User: How does a nanobody grip a site of helices and loops where greasy, polar and charged groups sit side by side? The target is a bacterial RelE/ParE family toxin from a type II toxin-antitoxin system.

Target sequence: MDFEIEKKELIELYTTGKSKRLPPGIAYKFVDRIERIKASKTIDDLRNPPSMNFEKMQGHDNTFSIRLNQQYRLIFIVEFADKEMKTGKVYVKEIWDHGKKY

Starting nanobody: QVQLVESGGGLVQAGGSLRLSCAASGSIFGNGLNGWYRQAPGKQRELVATITRSGYADYADSVKGRFTISRDNAKNTVYLQMNSLKPEDTAVYYCRHALRRDTKIYVYWGQGTQVTVSS

Expert: It has to cover the greasy patches while giving buried polar groups new partners. Every structure and outcome here is computed, and none has been checked by experiment. Numbering runs sequentially along each chain, not by an antibody scheme. Mutations are always in the binder and are made on the baseline, the best design so far.

User: With serine 54 to aspartate, leucine 99 to glutamine and arginine 100 to leucine, is the mutant predicted to bind less or more avidly than the start?

Expert: Far more avidly, by prediction. The start has no reliable binding position. Now, in CDR3, Leu100 rests against the target's Ile11 and Thr15, a surface that plausibly suits a hydrocarbon side chain, and Gln99 grazes Thr15. In CDR2, Asp54 forms a salt bridge with the target's Lys18. The credit cannot be divided, and all three mutations enter the baseline.

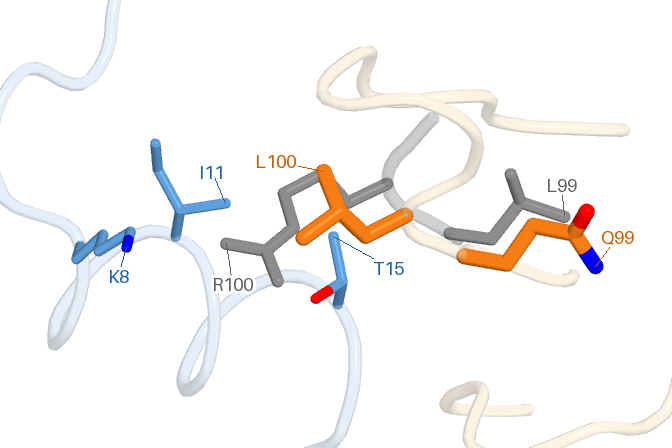
Arginine 100 to leucine and leucine 99 to glutamine near the target's Lys8, Ile11 and Thr15, with old side chains gray, new ones orange and target residues blue. In every panel, a dashed line is a polar contact in that particular model; the text goes by what most predictions agree on, which may be fewer bonds.

User: Does arginine 96 to aspartate leave predicted binding unchanged?

Expert: No, it goes down. Arg96 in CDR3 hydrogen-bonds to the target's Tyr14 and pairs with its Glu35. Aspartate, short and negative like Glu35, holds neither. New contacts elsewhere, including the binder's Ala98 against the target's Tyr14, apparently do not make up the loss.

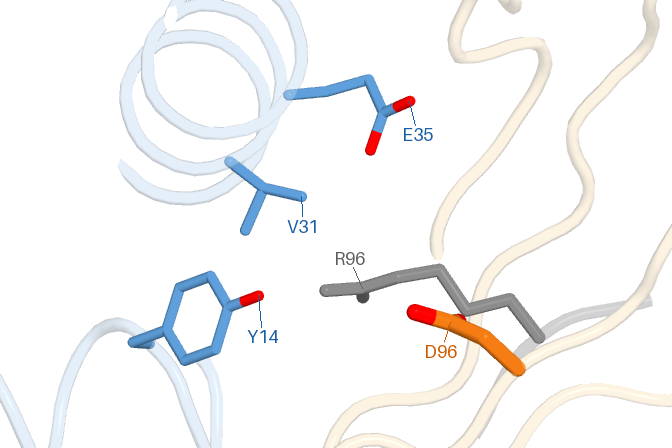
Arginine 96 to aspartate, with the target's Tyr14, Val31 and Glu35.

User: Will leucine 33 to lysine, aspartate 58 to glutamate and leucine 100 to phenylalanine strengthen the modelled interaction?

Expert: No, it is predicted to be far weaker, with no dependable placement. In the baseline, Leu33 in CDR1 makes a backbone-to-backbone hydrogen bond with the target's Thr15 and touches Thr16 and Gly17. Asp58 in CDR2 lies against the target's Tyr28, and Leu100 covers its Ile11 and Thr15. Added charge or bulk could disturb any of these fits.

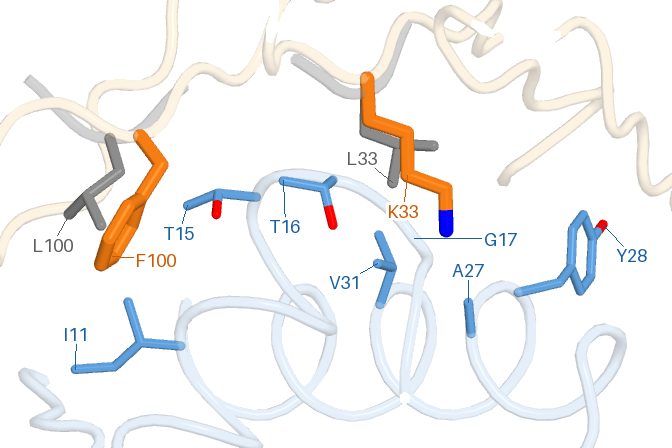
Leucine 100 to phenylalanine and leucine 33 to lysine, overlaid on the earlier pose, with the target's Ile11, Thr15, Thr16, Gly17, Ala27, Tyr28 and Val31.

User: Is asparagine 31 to proline expected to harm or help the complex?

Expert: It is predicted to be very harmful. Asn31 in CDR1 sits against the target's Thr16, whereas proline only brushes Thr15 and Thr16. Proline also restricts the backbone, so the loop's shape may suffer.

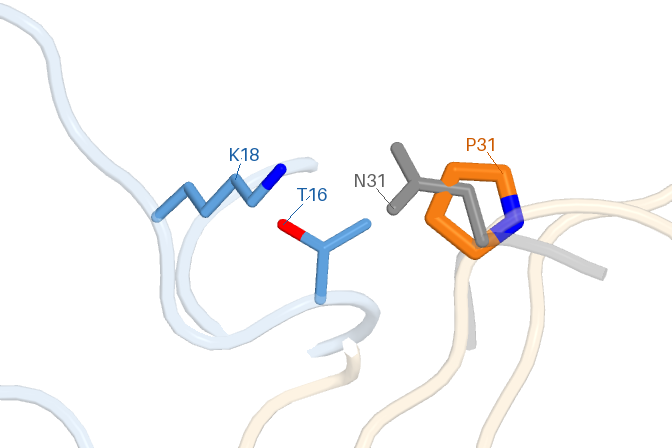
Asparagine 31 to proline, with the target's Thr16 and Lys18.

User: Does asparagine 31 to isoleucine hurt predicted binding?

Expert: Yes, badly. The contact with the target's Thr16 gives way to a complex that cannot be placed with confidence. Both replacements are nonpolar and less accommodating in a turn, so this spot may need asparagine's polarity or backbone freedom.

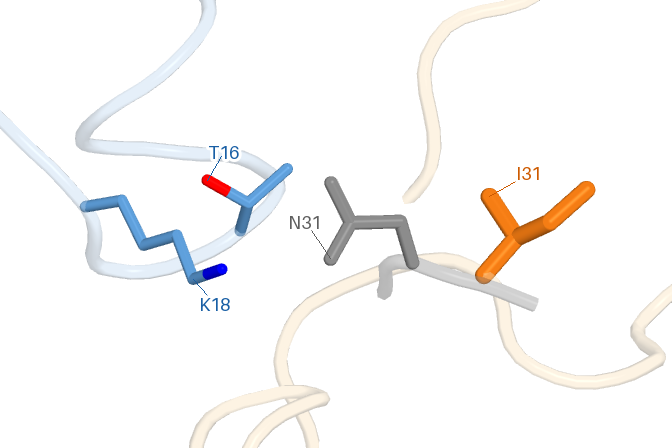
Asparagine 31 to isoleucine, with the target's Thr16 and Lys18.

User: Would aspartate 58 to tyrosine, arginine 96 to histidine and isoleucine 105 to valine lower predicted binding?

Expert: Yes, greatly, and no clear binding position remains. The mutations alter Asp58's seat on the target's Tyr28, Arg96's links to Tyr14 and Glu35, and the fit of CDR3's Ile105 over Ile11, Tyr14 and Thr15. Histidine and valine have less reach and tyrosine adds bulk, but none can be singled out.

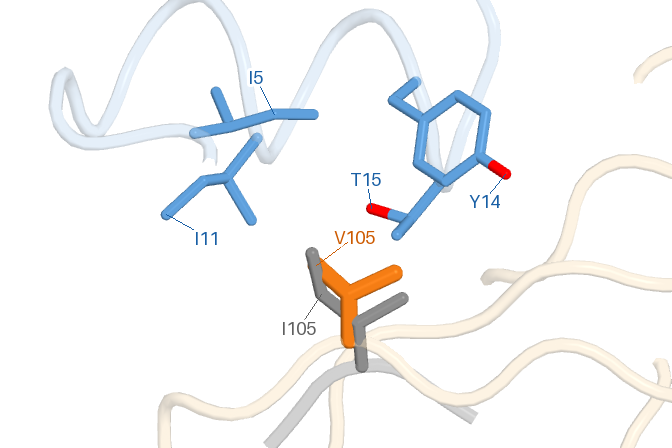
Isoleucine 105 to valine, with the target's Ile5, Ile11, Tyr14 and Thr15.

User: Do threonine 52 to lysine and threonine 103 to glycine make the modelled binding less or more avid?

Expert: More avid, in the prediction. Thr52 in CDR2 simply touches the target's Gly17. Lysine keeps that contact and hydrogen-bonds to the backbone of Gly17 and Pro24, where carbonyl oxygens suit its amino group, though Asp54 loses its salt bridge to the target's Lys18. CDR3 position 103 has no lasting contact either way. Lysine is the likelier contributor, but the two are not separated here, and both join the baseline.

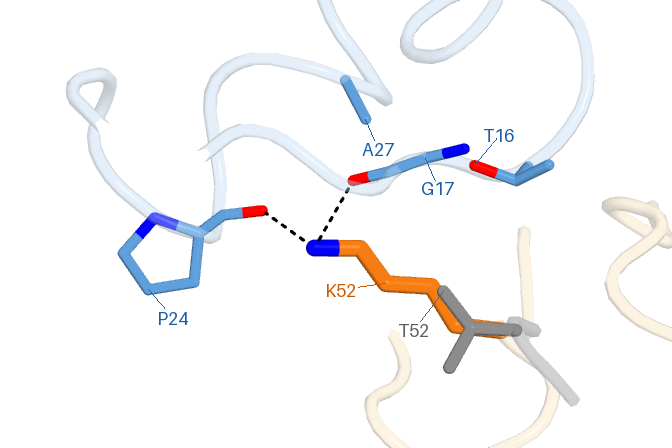
Threonine 52 to lysine, with the target's Thr16, Gly17, Pro24 and Ala27.

User: Is predicted binding unchanged by phenylalanine 29 to tyrosine, lysine 52 to threonine and arginine 96 to lysine?

Expert: No, it falls sharply. Thr52 gives up the hydrogen bonds to the target's backbone. Lys96 keeps the salt bridge with the target's Glu35 but loses the close fit against it and the bond to Tyr14. Position 29 in CDR1 makes no steady contact before or after. Asp54 regains the target's Lys18, evidently without rescuing the mutant.

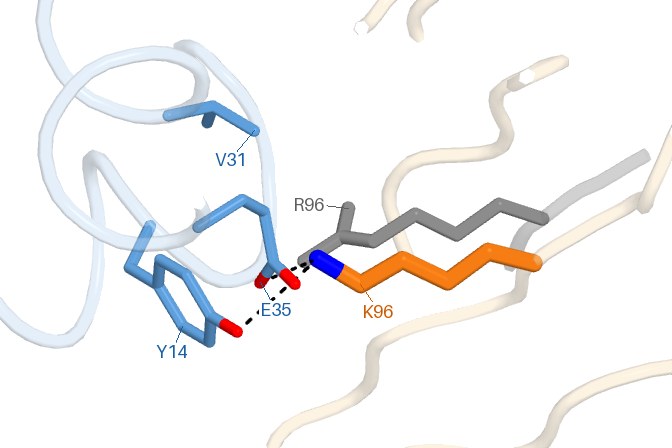
Arginine 96 to lysine, with the target's Tyr14, Val31 and Glu35.

User: Will tyrosine 56 to aspartate let the binder engage more strongly in the model?

Expert: No, it is predicted to engage much less strongly. Tyr56 in CDR2 lies over the target's Pro24 and Gly25, a natural seat for a flat ring, and aspartate makes no stable contact. The binder's Thr50 also leaves the target's Tyr28, Leu47 leaves Asp32, and Lys52 loses its bond to Gly17, suggesting that the ring steadies its neighbors.

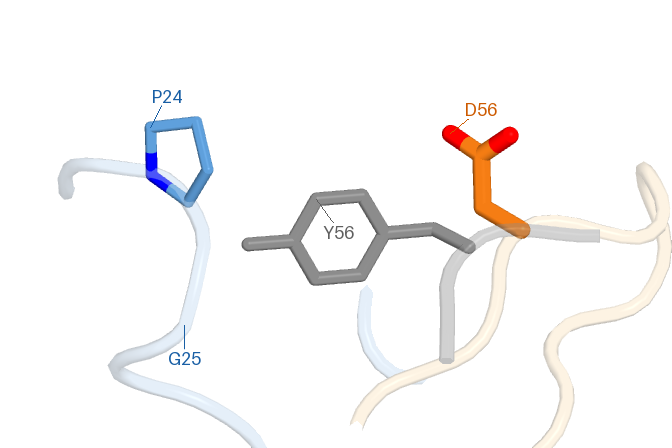
Tyrosine 56 to aspartate, with the target's Pro24 and Gly25.

User: Are arginine 96 to lysine and aspartate 102 to arginine predicted to be harmful or helpful together?

Expert: Very harmful, as modelled. Lys96 again pairs with the target's Glu35 but misses Tyr14, and Leu100 slips off its Thr15. Position 102 in CDR3 has no steady contact in either form, though its charge reversal could matter indirectly.

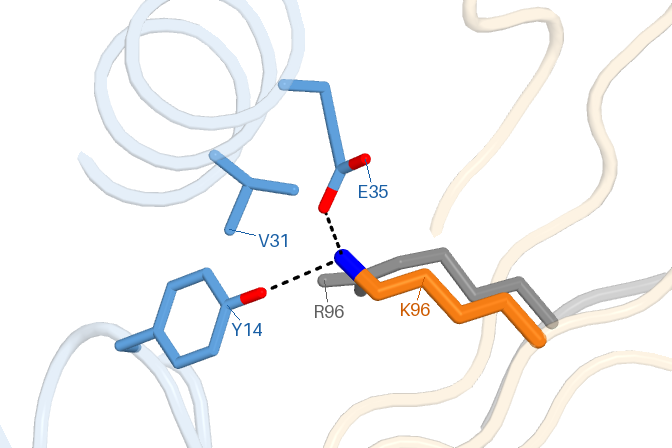
Arginine 96 to lysine, with the target's Tyr14, Val31 and Glu35.

User: Do lysine 52 to threonine and arginine 96 to lysine, on their own, hurt predicted binding?

Expert: Yes, severely. The hydrogen bonds to the target's Gly17, Pro24 and Tyr14 vanish, while Asp54's salt bridge returns. So the earlier large drop does not require the binder's Tyr29.

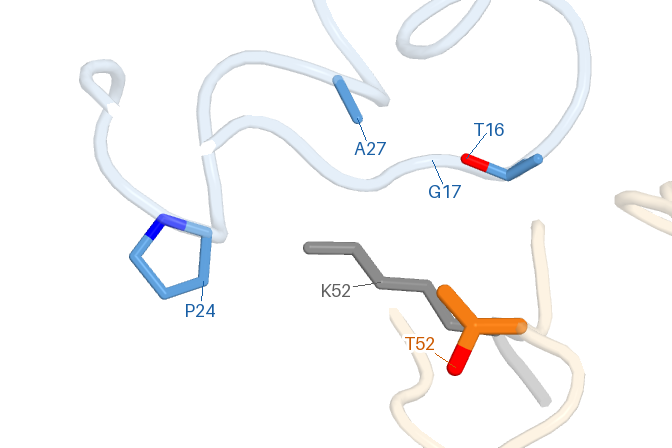
Lysine 52 to threonine, with the target's Thr16, Gly17, Pro24 and Ala27.

User: Would phenylalanine 29 to tyrosine with lysine 52 to threonine be expected to bind less well than the baseline?

Expert: Yes, less well by prediction. Tyr29 makes no steady contact, and Thr52 again trades the backbone bonds for Asp54's salt bridge. The drop is smaller than when Lys96 is also present, which suggests that arginine's broad guanidinium group offers more than charge. Why Lys96 mutants fall further than the Asp96 mutant did from its baseline is unclear.

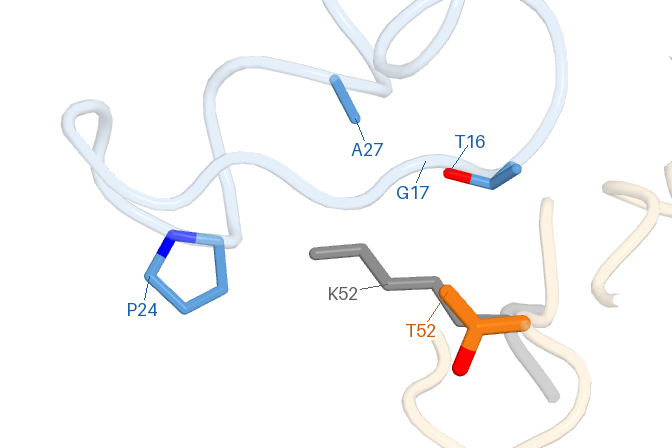
Lysine 52 to threonine, with the target's Thr16, Gly17, Pro24 and Ala27.

User: Is the isoleucine 28 to aspartate mutant predicted to bind less or more avidly?

Expert: More avidly, according to the model. Neither side chain at this CDR1 position holds on to the target, although the binder's Tyr56 gains a hydrogen bond to the backbone of the target's Gly25. The contacts do not show how the mutation brings that about. Asp28 joins the baseline.

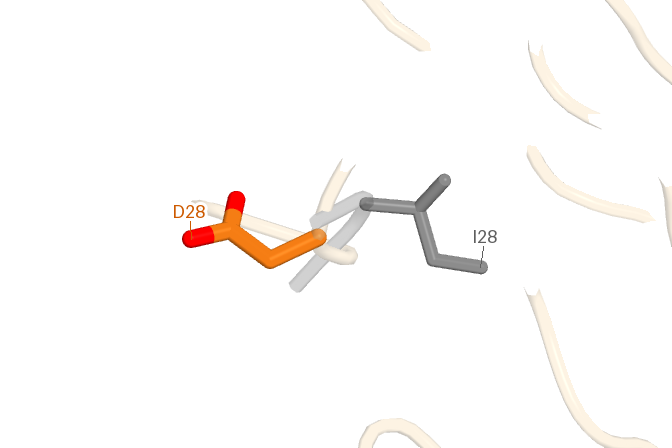
Isoleucine 28 to aspartate, with no target residue near enough to draw.

User: Do tyrosine 56 to aspartate and isoleucine 105 to proline leave computed binding unchanged?

Expert: No, it goes down. Asp56 abandons the target's Pro24 and Gly25, and Pro105 keeps Ile11 and Tyr14 but loses Thr15. The binder's Lys52 also loses its bond to Gly17, and Leu100 its contact with Ile11. The contacts do not explain why this drop is milder than for Asp56 alone on the previous baseline.

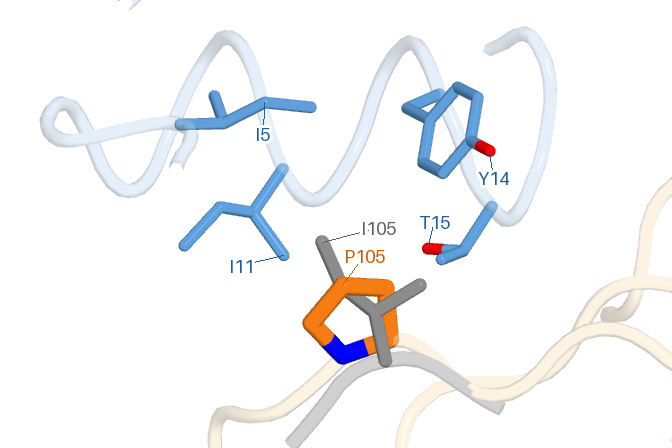
Isoleucine 105 to proline, with the target's Ile5, Ile11, Tyr14 and Thr15.

User: Will lysine 52 to serine give stronger predicted engagement?

Expert: No, weaker. Like threonine, serine touches the target's Gly17 but seems too short for lysine's backbone bonds. Tyr56 loses its hydrogen bond too. The binder's Arg53 gains a backbone bond with the target's Thr16, but sits close to the like charge of its Lys18.

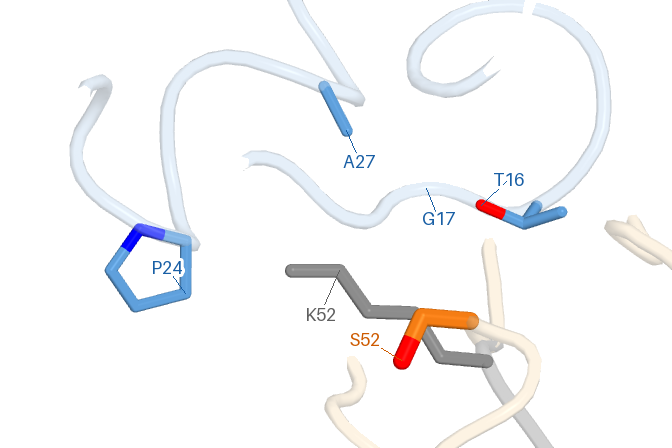
Lysine 52 to serine, with the target's Thr16, Gly17, Pro24 and Ala27.

User: Is lysine 52 to tyrosine harmful or helpful to the modelled complex?

Expert: Very harmful, with no trustworthy placement predicted. Tyrosine has length, but its rigid ring probably cannot reach between the target's Gly17 and Pro24 as a slim, flexible lysine does.

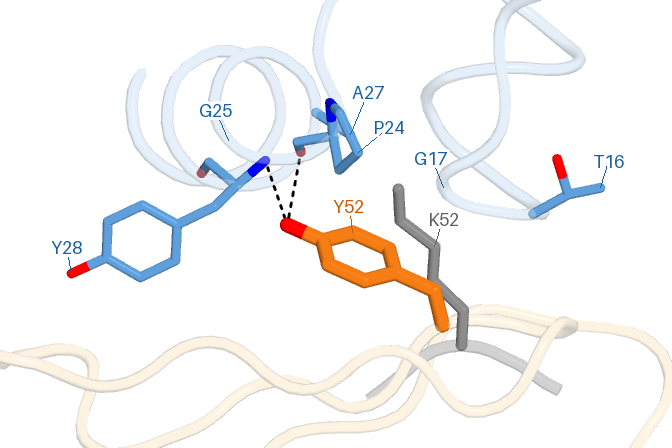
Lysine 52 to tyrosine, with the target's Thr16, Gly17, Pro24, Gly25, Ala27 and Tyr28.

User: Do aspartate 58 to leucine and valine 107 to methionine hurt predicted binding?

Expert: Yes, greatly, and the binder's position becomes uncertain. In the baseline, Asp58 touches the target's Tyr28, and Val107 in CDR3 touches its Tyr14. Either replacement might crowd its partner. Every mutant altered at 58 loses its placement, but each also carries other mutations.

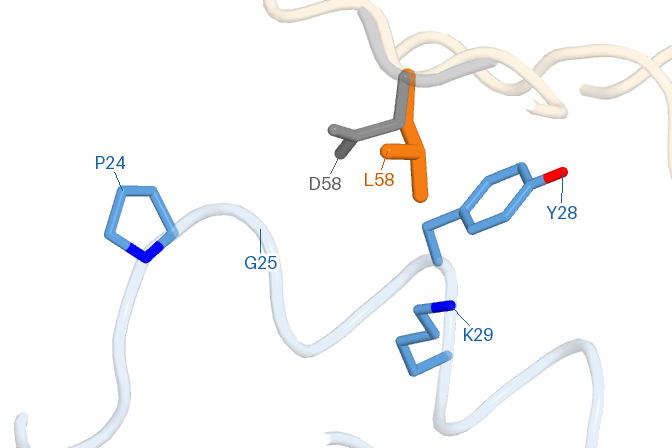
Aspartate 58 to leucine, overlaid on the earlier pose, with the target's Pro24, Gly25, Tyr28 and Lys29.

User: Would tyrosine 56 to isoleucine, tyrosine 59 to lysine and leucine 100 to isoleucine reduce predicted binding?

Expert: Yes, by a wide margin. Ile56 loses the ring's contacts with the target's Pro24 and Gly25, and Lys52 loses its backbone bonds. Ile100 still covers the target's Ile11 and Thr15, and CDR2 position 59 only skims its Tyr28 either way. That points toward position 56 without isolating it.

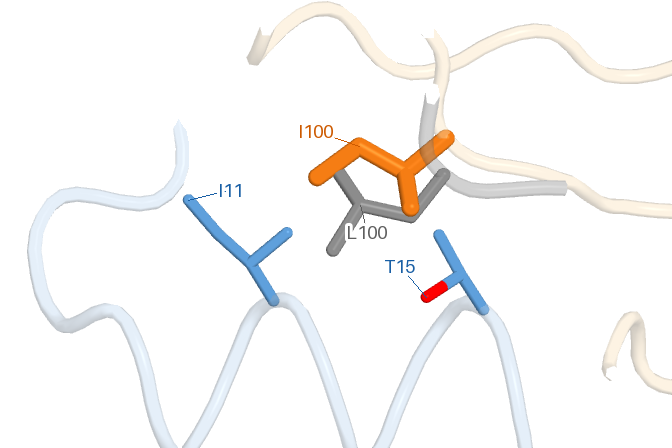
Leucine 100 to isoleucine, with the target's Ile11 and Thr15.

User: Which design comes out best overall?

Expert: The baseline carrying Asp28, Lys52, Asp54, Gln99, Leu100 and Gly103. It is predicted to bind far better than the start, with a confidently modelled interface.

Its sequence: QVQLVESGGGLVQAGGSLRLSCAASGSDFGNGLNGWYRQAPGKQRELVATIKRDGYADYADSVKGRFTISRDNAKNTVYLQMNSLKPEDTAVYYCRHAQLRDGKIYVYWGQGTQVTVSS

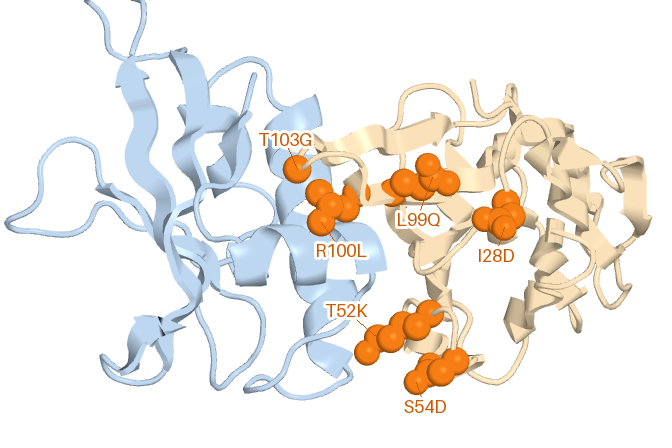
The whole final complex, with the target pale blue, the binder pale orange and side chains that differ from the start as orange spheres.

User: What does this target want from a binder?

Expert: The predictions favor nonpolar CDR3 side chains, Ala98, Leu100, Ile105 and Val107, over the target's Ile11, Tyr14 and Thr15, with the binder's Arg96 linking Tyr14 to Glu35. In CDR2 they favor a long, flexible donor, Lys52, for the target's backbone at Gly17 and Pro24, and an aromatic Tyr56 over Pro24 and Gly25.

Around that core, the binder's Leu33 pairs its backbone with the target's Thr15, and framework Tyr37 meets Glu35. The target's Tyr28 is held by the binder's Leu47, Thr50, Asp58 and Ala60. Away from the interface, aspartate is favored over isoleucine at binder position 28, while Asp54's salt bridge appears dispensable.

The predictions argue against short or ring-shaped side chains at 52, losing the ring at 56, replacing Arg96 even with lysine, and proline or isoleucine at 31. They also suggest caution with larger side chains at 58, though that evidence comes only from combined mutations.